Side-chain swaps in a minibinder against a bacterial PTS EIIA type-2 domain

The starting design was a 67-residue helical minibinder, modelled against a bacterial PTS EIIA type-2 domain-containing protein.

Target sequence: MFLNEVMDEKLINCDIAARDKKGLIEEMADMFVEAGVVTNRKDFCDSIIKREEIESTAIGGGAAIPHGRSNAVKSLRVAFGRSKKGVNFDAMDKKPVNIIFMIAAPPDARKEYLQAVAKIARLLKSRVMKEALLLSETPKDVMKIIYDFDNVLIEEIKVVTKEGRVIHRD

Starting binder sequence: NAQERRLFRAYARLGHQVHALFGSSTDPVERRLFRIIKHAALELAADYQDRRLKRRLLRLIARLFPQ

Predicted structure:
């Protein structure tokens, strides 16, 4: 999966105003509604809240991956939000969240949903990518970072030698 | 059947990729990322109406995402 195929500038907000979890969910859900992706704001917000109640998707280090599956979603899309002030998102490290990827998915997009979660998790593993997102000024800046991430050939060939040694390539 | 085998292979392939990236990590952030992916996989498996298929998917996920 390429993230650039499920994101676009209309789903990027570099100046999130919300200060808490509920406000953030509502602000980013409105982005999906305005883009025509979400047809019922409440049903979609409820799906995100239901997932967050299991265990916060704020992973620490200032990032969160709120995600939800709802019949109110036309197709799988990913929204990005950046908050300079920070959002109280119930993070495990008790620090504010500055970077948010929100996934909206219809219930039948099962493979795509799991791929999106895993792909964003891989992106957020990268300190360099997180710093670039924090420094973004425009939706175009964010989309360039997403394109660069999608085009990075990450070939980590772990070859266990006959003597048990691991070899990394690229 | 063939569709079921494709589904299991897709989950197994993704589980191995995720495990290669996060599975042995001791970093709390990476451990949380691993759990988020596990929870997403569990949610998708629980959504199946066919109880036999659901049970088999849940067992596969338990193998691929051990604590």
């Amino acid at each position: 999966m390429f993230l650039n195929e499920v994101m676009d500038e209309k789903l990027i907000n570099c100046d999130i105003a919300a200060r808490d979890k509920k406000g953030l969910i509502e602000e980013m859900a409105d982005m999906f509604v305005e883009a025509g992706v979400v047809t019922n704001r409440k049903d979609f917000c409820d799906s995100i809240i239901k997932r967050e109640e299991i265990e916060s998707t704020a992973i620490g280090g200032g990032a969160a991956i709120p995600h939800g599956r709802s019949n109110a979603v036309k197709s799988l899309r990913v929204a990005f939000g950046r908050s300079k002030k920070g959002v109280n998102f119930d993070a495990m490290d008790k620090k504010p969240v500055n970077i948010i990827f929100m996934i909206a998915a219809p219930p039948d997009a099962r493979k795509e949903y799991l791929q999106a979660v895993a792909k964003i998790a891989r992106l957020l593993k990268s300190r360099v990518m997180k710093e670039a997102l924090l420094l973004s000024e425009t939706p175009k800046d964010v989309m360039k970072i997403i394109y660069d991430f999608d085009n990075v050939l990450i070939e980590e060939i772990k070859v266990v030698t006959k003597e048990g040694r691991v070899i990394h390539r690229d | 059947n063939a569709q079921e085998r494709r589904l299991f292979r897709a989950y197994a392939r993704l589980g191995h990729q995720v495990h290669a990236l996060f599975g042995s990590s001791t970093d709390p952030v990476e451990r949380r990322l691993f759990r988020i992916i596990k929870h997403a996989a569990l949610e998708l498996a629980a959504d199946y109406q066919d109880r036999r298929l659901k049970r088999r998917l849940l067992r596969l996920i338990a193998r691929l995402f051990p604590q």

The binder's second helix supplied most of the interface. At one end, its E30 formed a salt bridge with target K125, while R32 and R35 paired with target E55. Binder V29, L33, I36, I37, A40, A41 and L44 lay against the target's T57 to G60 loop and R110 to K125 helix. At the other end, binder E43 paired with target R69, and D47 with target R69 and R110. The first helix added L14, L21 and F22 along the same target helix.

All structures, and every gain, loss or retention of binding, were computed rather than measured. Each round made swaps in the binder and was compared with the current lead, initially the starting design.

Round 1. I36->A/I37->V decreased predicted affinity. Binder I36 had rested on target T57, whereas alanine only grazed R51 and V117. At position 37, valine kept target A118 but exchanged A121 for V117. Both swaps removed nonpolar bulk from the middle of the interface, which may have loosened the packing, although their effects could not be separated.

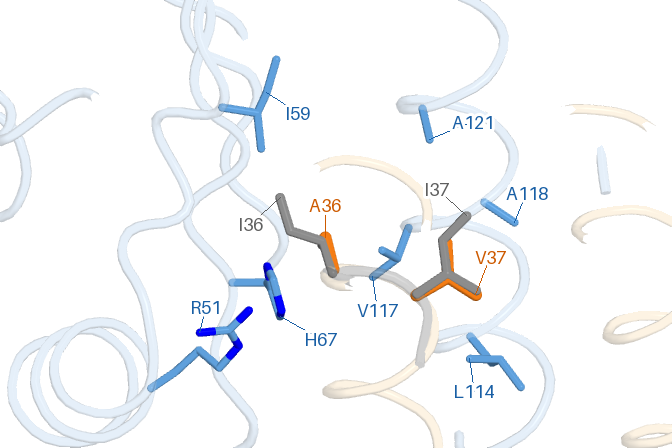
I36->A/I37->V near target R51, V117, A118 and A121, with old side chains in gray, new ones in orange and target residues in blue. The close-ups each come from a single predicted structure, whose polar contacts are dashed; a bond that most other predictions lack is treated as absent in the text.

Round 2. With I37->M, the design was predicted to bind worse. Methionine retained target A118 and reached L114 and V117, but left A121, while binder A41 lost its contact with L114. The long, flexible side chain may have redistributed the packing without improving the fit.

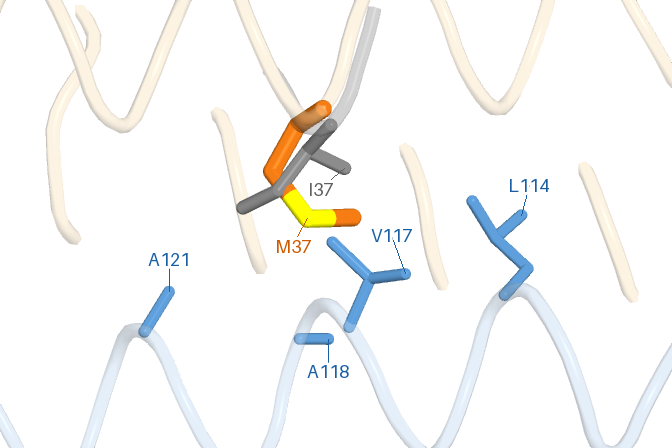
I37->M beside target L114, V117, A118 and A121.

Round 3. F22->Y/D47->N was expected to give a much weaker binder. Tyrosine stayed on target K125 but lost phenylalanine's contact with A121. Neutral asparagine gave up the salt bridges to target R69 and R110, leaving a backbone hydrogen bond to R110. A new salt bridge from binder E4 to R110 evidently did not offset the combined losses.

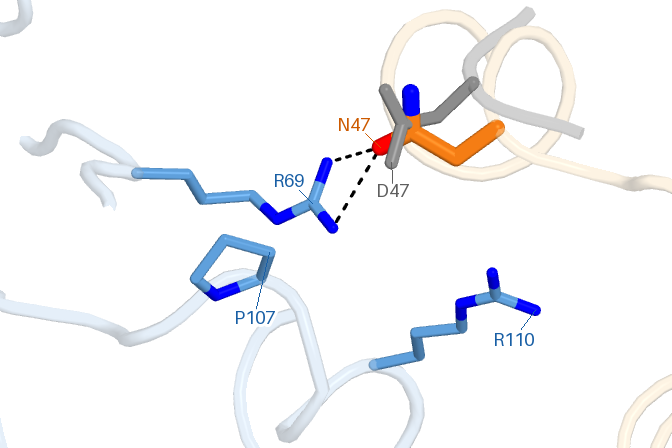
D47->N with target R69, P107 and R110.

Round 4. Predicted affinity fell sharply with L14->M/I36->H. The original side chains had lain against target L114 and T57, respectively. The variant could not be placed reliably on the target, so no new contacts could explain the result. A polar ring may suit position 36 poorly, but the methionine could also have contributed.

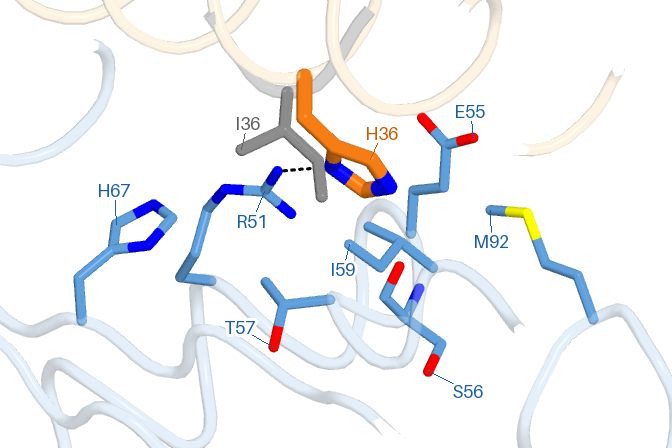
I36->H among target R51, E55, T57, I59 and H67.

Round 5. The L33->F/D47->L variant was predicted to bind far worse. Binder L33 had sat between target I59 and A121, and D47 had paired with R69 and R110. The variant's binding geometry was uncertain. On chemical grounds, phenylalanine might have crowded the leucine's site, and leucine at 47 could offer the arginines no complementary charge.

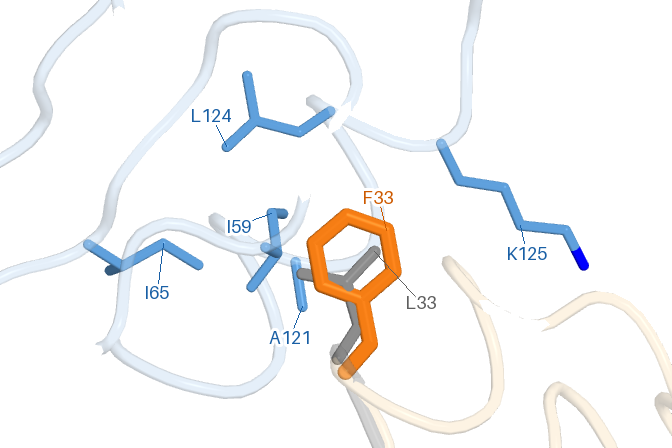
L33->F among target I59, I65, A121, L124 and K125.

Round 6. L33->V lowered predicted affinity. Valine still touched target I59 and A121, but binder I37, A40 and A41 lost their respective contacts with target A121, V117 and L114, while H39 gained one with target I54. The shorter side chain may have altered how the second helix was seated.

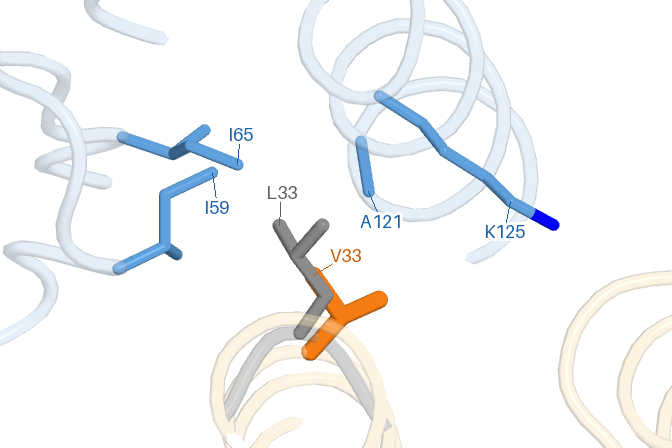
L33->V with target I59, I65, A121 and K125.

Round 7. D47->N on its own produced a large decrease in predicted affinity. The salt bridges to target R69 and R110 gave way to a marginal contact with R69, and binder H39 lost its hydrogen bond to target E55. Because asparagine is nearly the same size as aspartate, the result pointed to the negative charge. This swap alone could have accounted for the outcome of round 3.

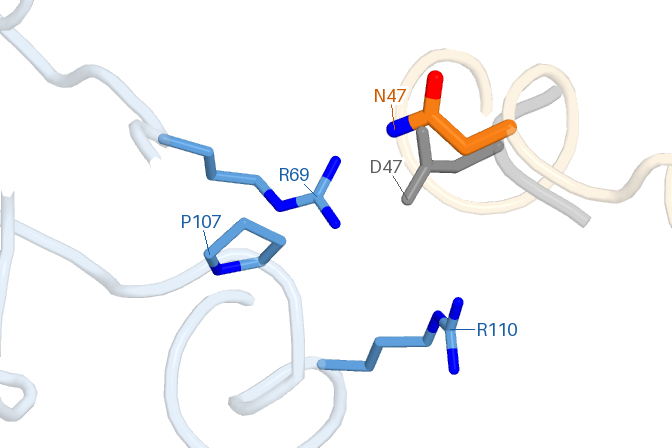
D47->N beside target R69, P107 and R110.

Round 8. A much weaker binder was expected from F22->D/L44->Y. Binder F22 had covered target A121 and K125, and L44 had nestled among R69, R110, Y113 and L114. No dependable arrangement emerged for the variant. Loss of nonpolar surface at 22 and crowding at 44 were both plausible, but remained conjecture.

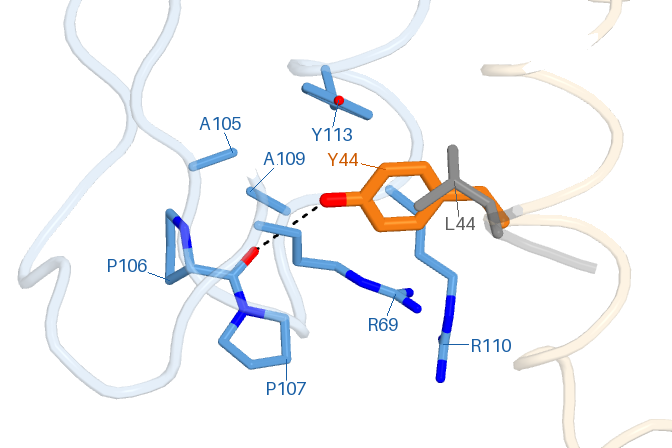
L44->Y near target R69, P107, R110 and Y113.

Round 9. A2->E/D47->E greatly increased predicted affinity, and the variant became the current lead. Position 2 had no persistent target contact before or after. E47 paired with target R69 and R110, as aspartate had, while binder Y11 gained contact with R110 and L33 with target L124. Some contacts were lost, including hydrogen bonds from binder R32 to the target S56 backbone and from E43 to target Y113. Glutamate's extra methylene may have let the acid reach the arginines with the helices better seated.

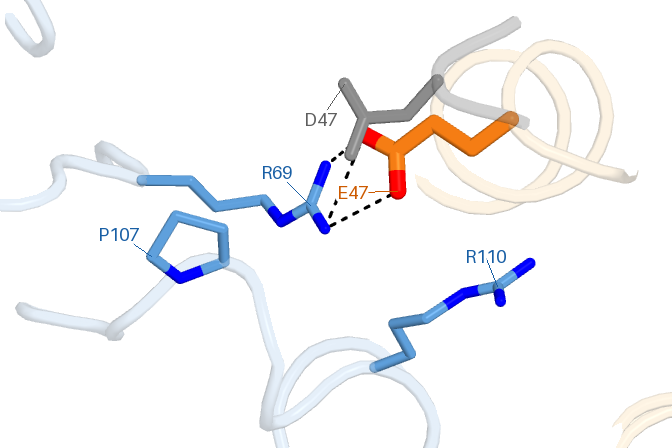
D47->E with target R69, P107 and R110.

Round 10. With E47->D, the design was predicted to bind much worse than the current lead. Aspartate held target R69 but not R110, and the contacts of binder Y11 with R110 and L33 with L124 disappeared. Since E2 remained in place, this reversal isolated position 47 and supported the longer acid as the source of the preceding gain.

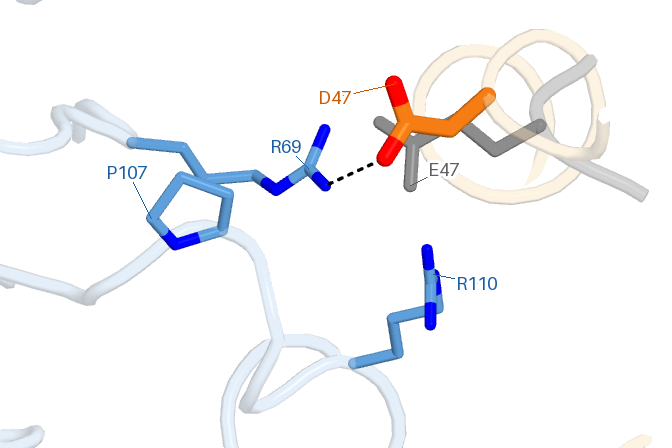
E47->D beside target R69, P107 and R110.

Round 11. R32->A/I36->F caused a steep drop in predicted affinity. Arginine had formed a salt bridge with target E55 and lain across I59 and M92, whereas alanine retained only I59. Phenylalanine kept target T57 and extended to I65, H67 and V117. Either the lost arginine outweighed this broader contact or the ring itself fitted poorly, and the paired swaps left both possibilities open.

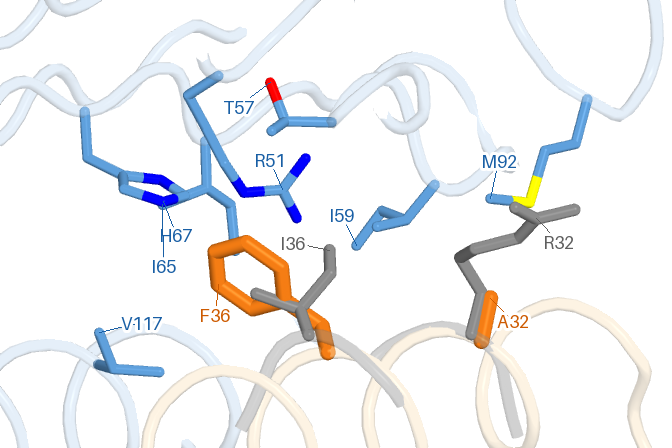
R32->A/I36->F among target T57, I59, I65, H67, M92 and V117.

Round 12. L14->F/L33->I was expected to make a weaker binder. Phenylalanine kept target L114 and A118 but lost Q115, and isoleucine kept I59 and A121 but lost L124. Both sites stayed hydrophobic, suggesting a mismatch of shape. As with valine in round 6, branching close to the backbone may have been unfavorable at 33, though it was not isolated here.

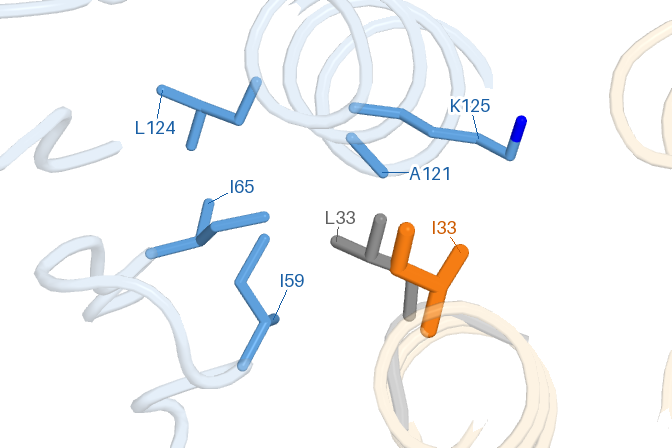
L33->I near target I59, I65, A121 and L124.

Round 13. Predicted affinity decreased with E4->D/Y11->M. Binder Y11 had spanned target R110, K111 and L114, while methionine touched only L114. Position 4, previously without a stable partner, formed a salt bridge with R110, and binder E47 lost its own bridge to that arginine. Competition for R110, loss of the aromatic surface, or both could have been responsible.

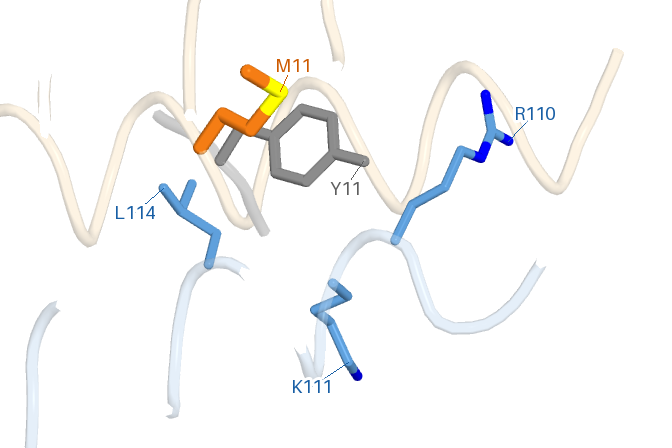
Y11->M beside target R110, K111 and L114.

Round 14. The E2->A/I37->V variant was predicted to bind better and became the current lead, retaining E47. Position 2 again made no lasting contact. Isoleucine at 37 had pressed against target A118 and A121, whereas valine only brushed these, L114 and V117, and neighboring binder I36 gained contact with target I59. The smaller residue may have let I36 settle against the loop, an option absent in round 1, where I36 was also replaced. Neither swap was tested alone, however.

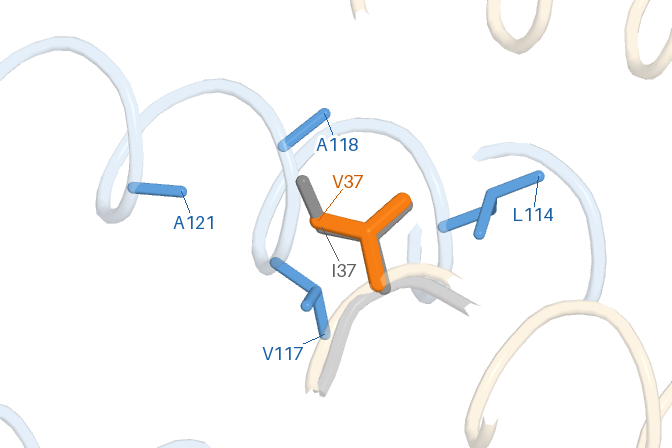
I37->V with target L114, V117, A118 and A121.

Round 15. V29->I/E47->Q sharply reduced predicted affinity. Isoleucine preserved valine's contacts with target I59 and G60. Glutamine replaced the salt bridges to target R69 and R110 with a hydrogen bond to R69, and binder Y11 lost contact with R110. The missing charge was the likelier cause, in line with round 7, although an effect of I29 could not be excluded.

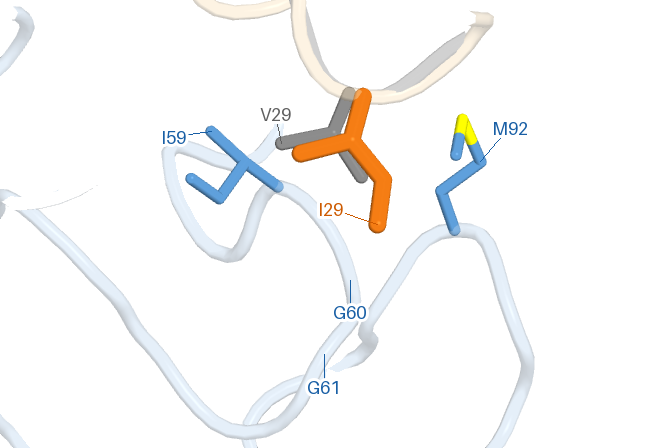
V29->I near target I59, G60, G61 and M92.

Round 16. With R35->L/E47->D, the design was expected to be a far weaker binder. Leucine forfeited arginine's salt bridge to target E55 and found no steady partner. Aspartate bridged to target R69 and R110, but binder Y11 lost R110 and L14 lost target Q115. The result agreed with round 10 and suggested that forming these salt bridges was not sufficient, though removing R35 may have added to the cost.

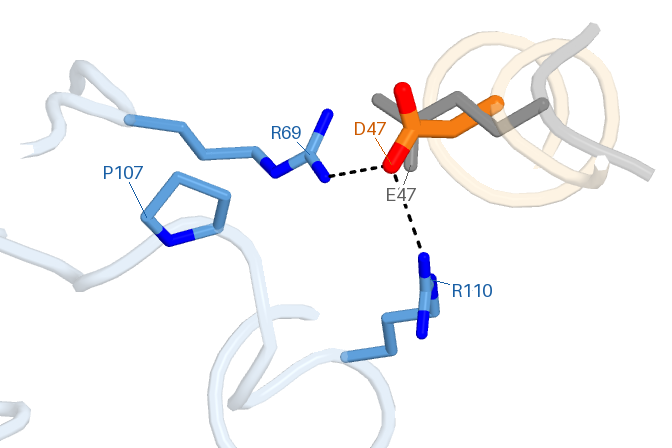
E47->D near target R69, P107 and R110.

Round 17. L14->I increased predicted affinity and was carried into the current lead. Isoleucine lay against target L114 and Q115, just as leucine had, and nothing changed elsewhere. The contacts therefore did not explain the gain, which may have reflected a subtle difference in fit between the isomers.

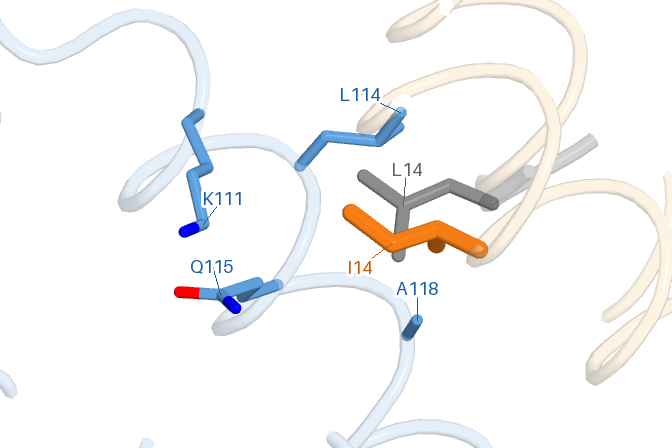
L14->I among target K111, L114, Q115 and A118.

Round 18. F22->L left predicted affinity essentially unchanged, and the current lead kept F22. Leucine retained target K125 but lost A121, while binder V18 gained contact with target A118 and L21 with K125. These neighboring contacts may have compensated for the missing ring.

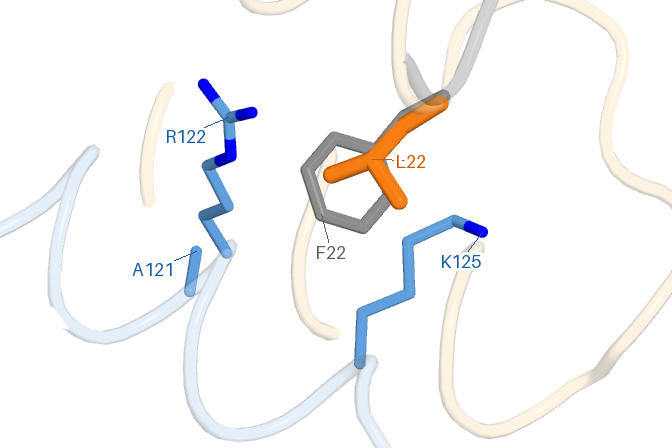
F22->L beside target A121, R122 and K125.

The best design overall came from round 17 and differed from the start by L14->I/I37->V/D47->E, position 2 having returned to alanine. It was predicted to bind far better than the starting design, and its interface was modelled with confidence.

Final binder sequence: NAQERRLFRAYARIGHQVHALFGSSTDPVERRLFRIVKHAALELAAEYQDRRLKRRLLRLIARLFPQ

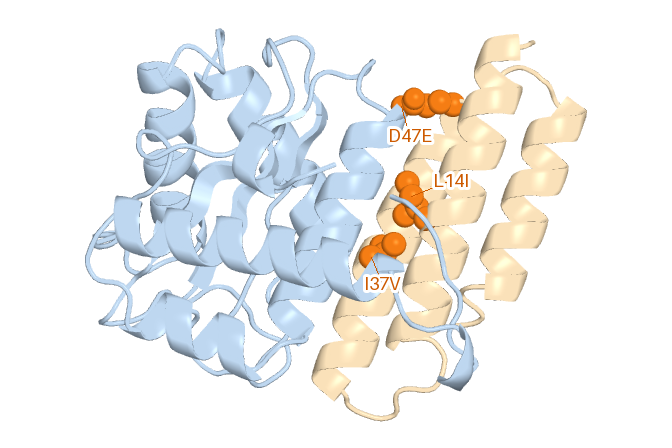
The whole final complex, with the target in pale blue, the binder in pale orange and side chains that differ from the start as orange spheres.

Against this target, the predictions most clearly favored glutamate at binder position 47, facing target R69 and R110. Both charge and reach appeared to matter, since every variant with a neutral residue there, and every return from glutamate to aspartate, was predicted to bind much worse. The best design also matched charges elsewhere, with binder E43 against target R69, E30 against K125, and R32 and R35 against E55. Variants lacking either binder arginine fared poorly, although each carried a second swap.

Across the nonpolar surface, the predictions favored moderately sized aliphatic side chains: leucine at 33 against target I59, A121 and L124, isoleucine at 36 by T57, and isoleucine at 14 on L114 and Q115. Valine at 37 suited a design that retained I36 and E47. Binder Y11 and L44 remained against target R110 and L114, and position 22 accepted phenylalanine or leucine over K125. Beyond position 47, single swaps argued against valine at 33 and methionine at 37. Paired swaps cautioned, less conclusively, against introducing aromatic rings at 14, 33, 36 or 44, replacing the tyrosine at 11, or placing an acid at 22.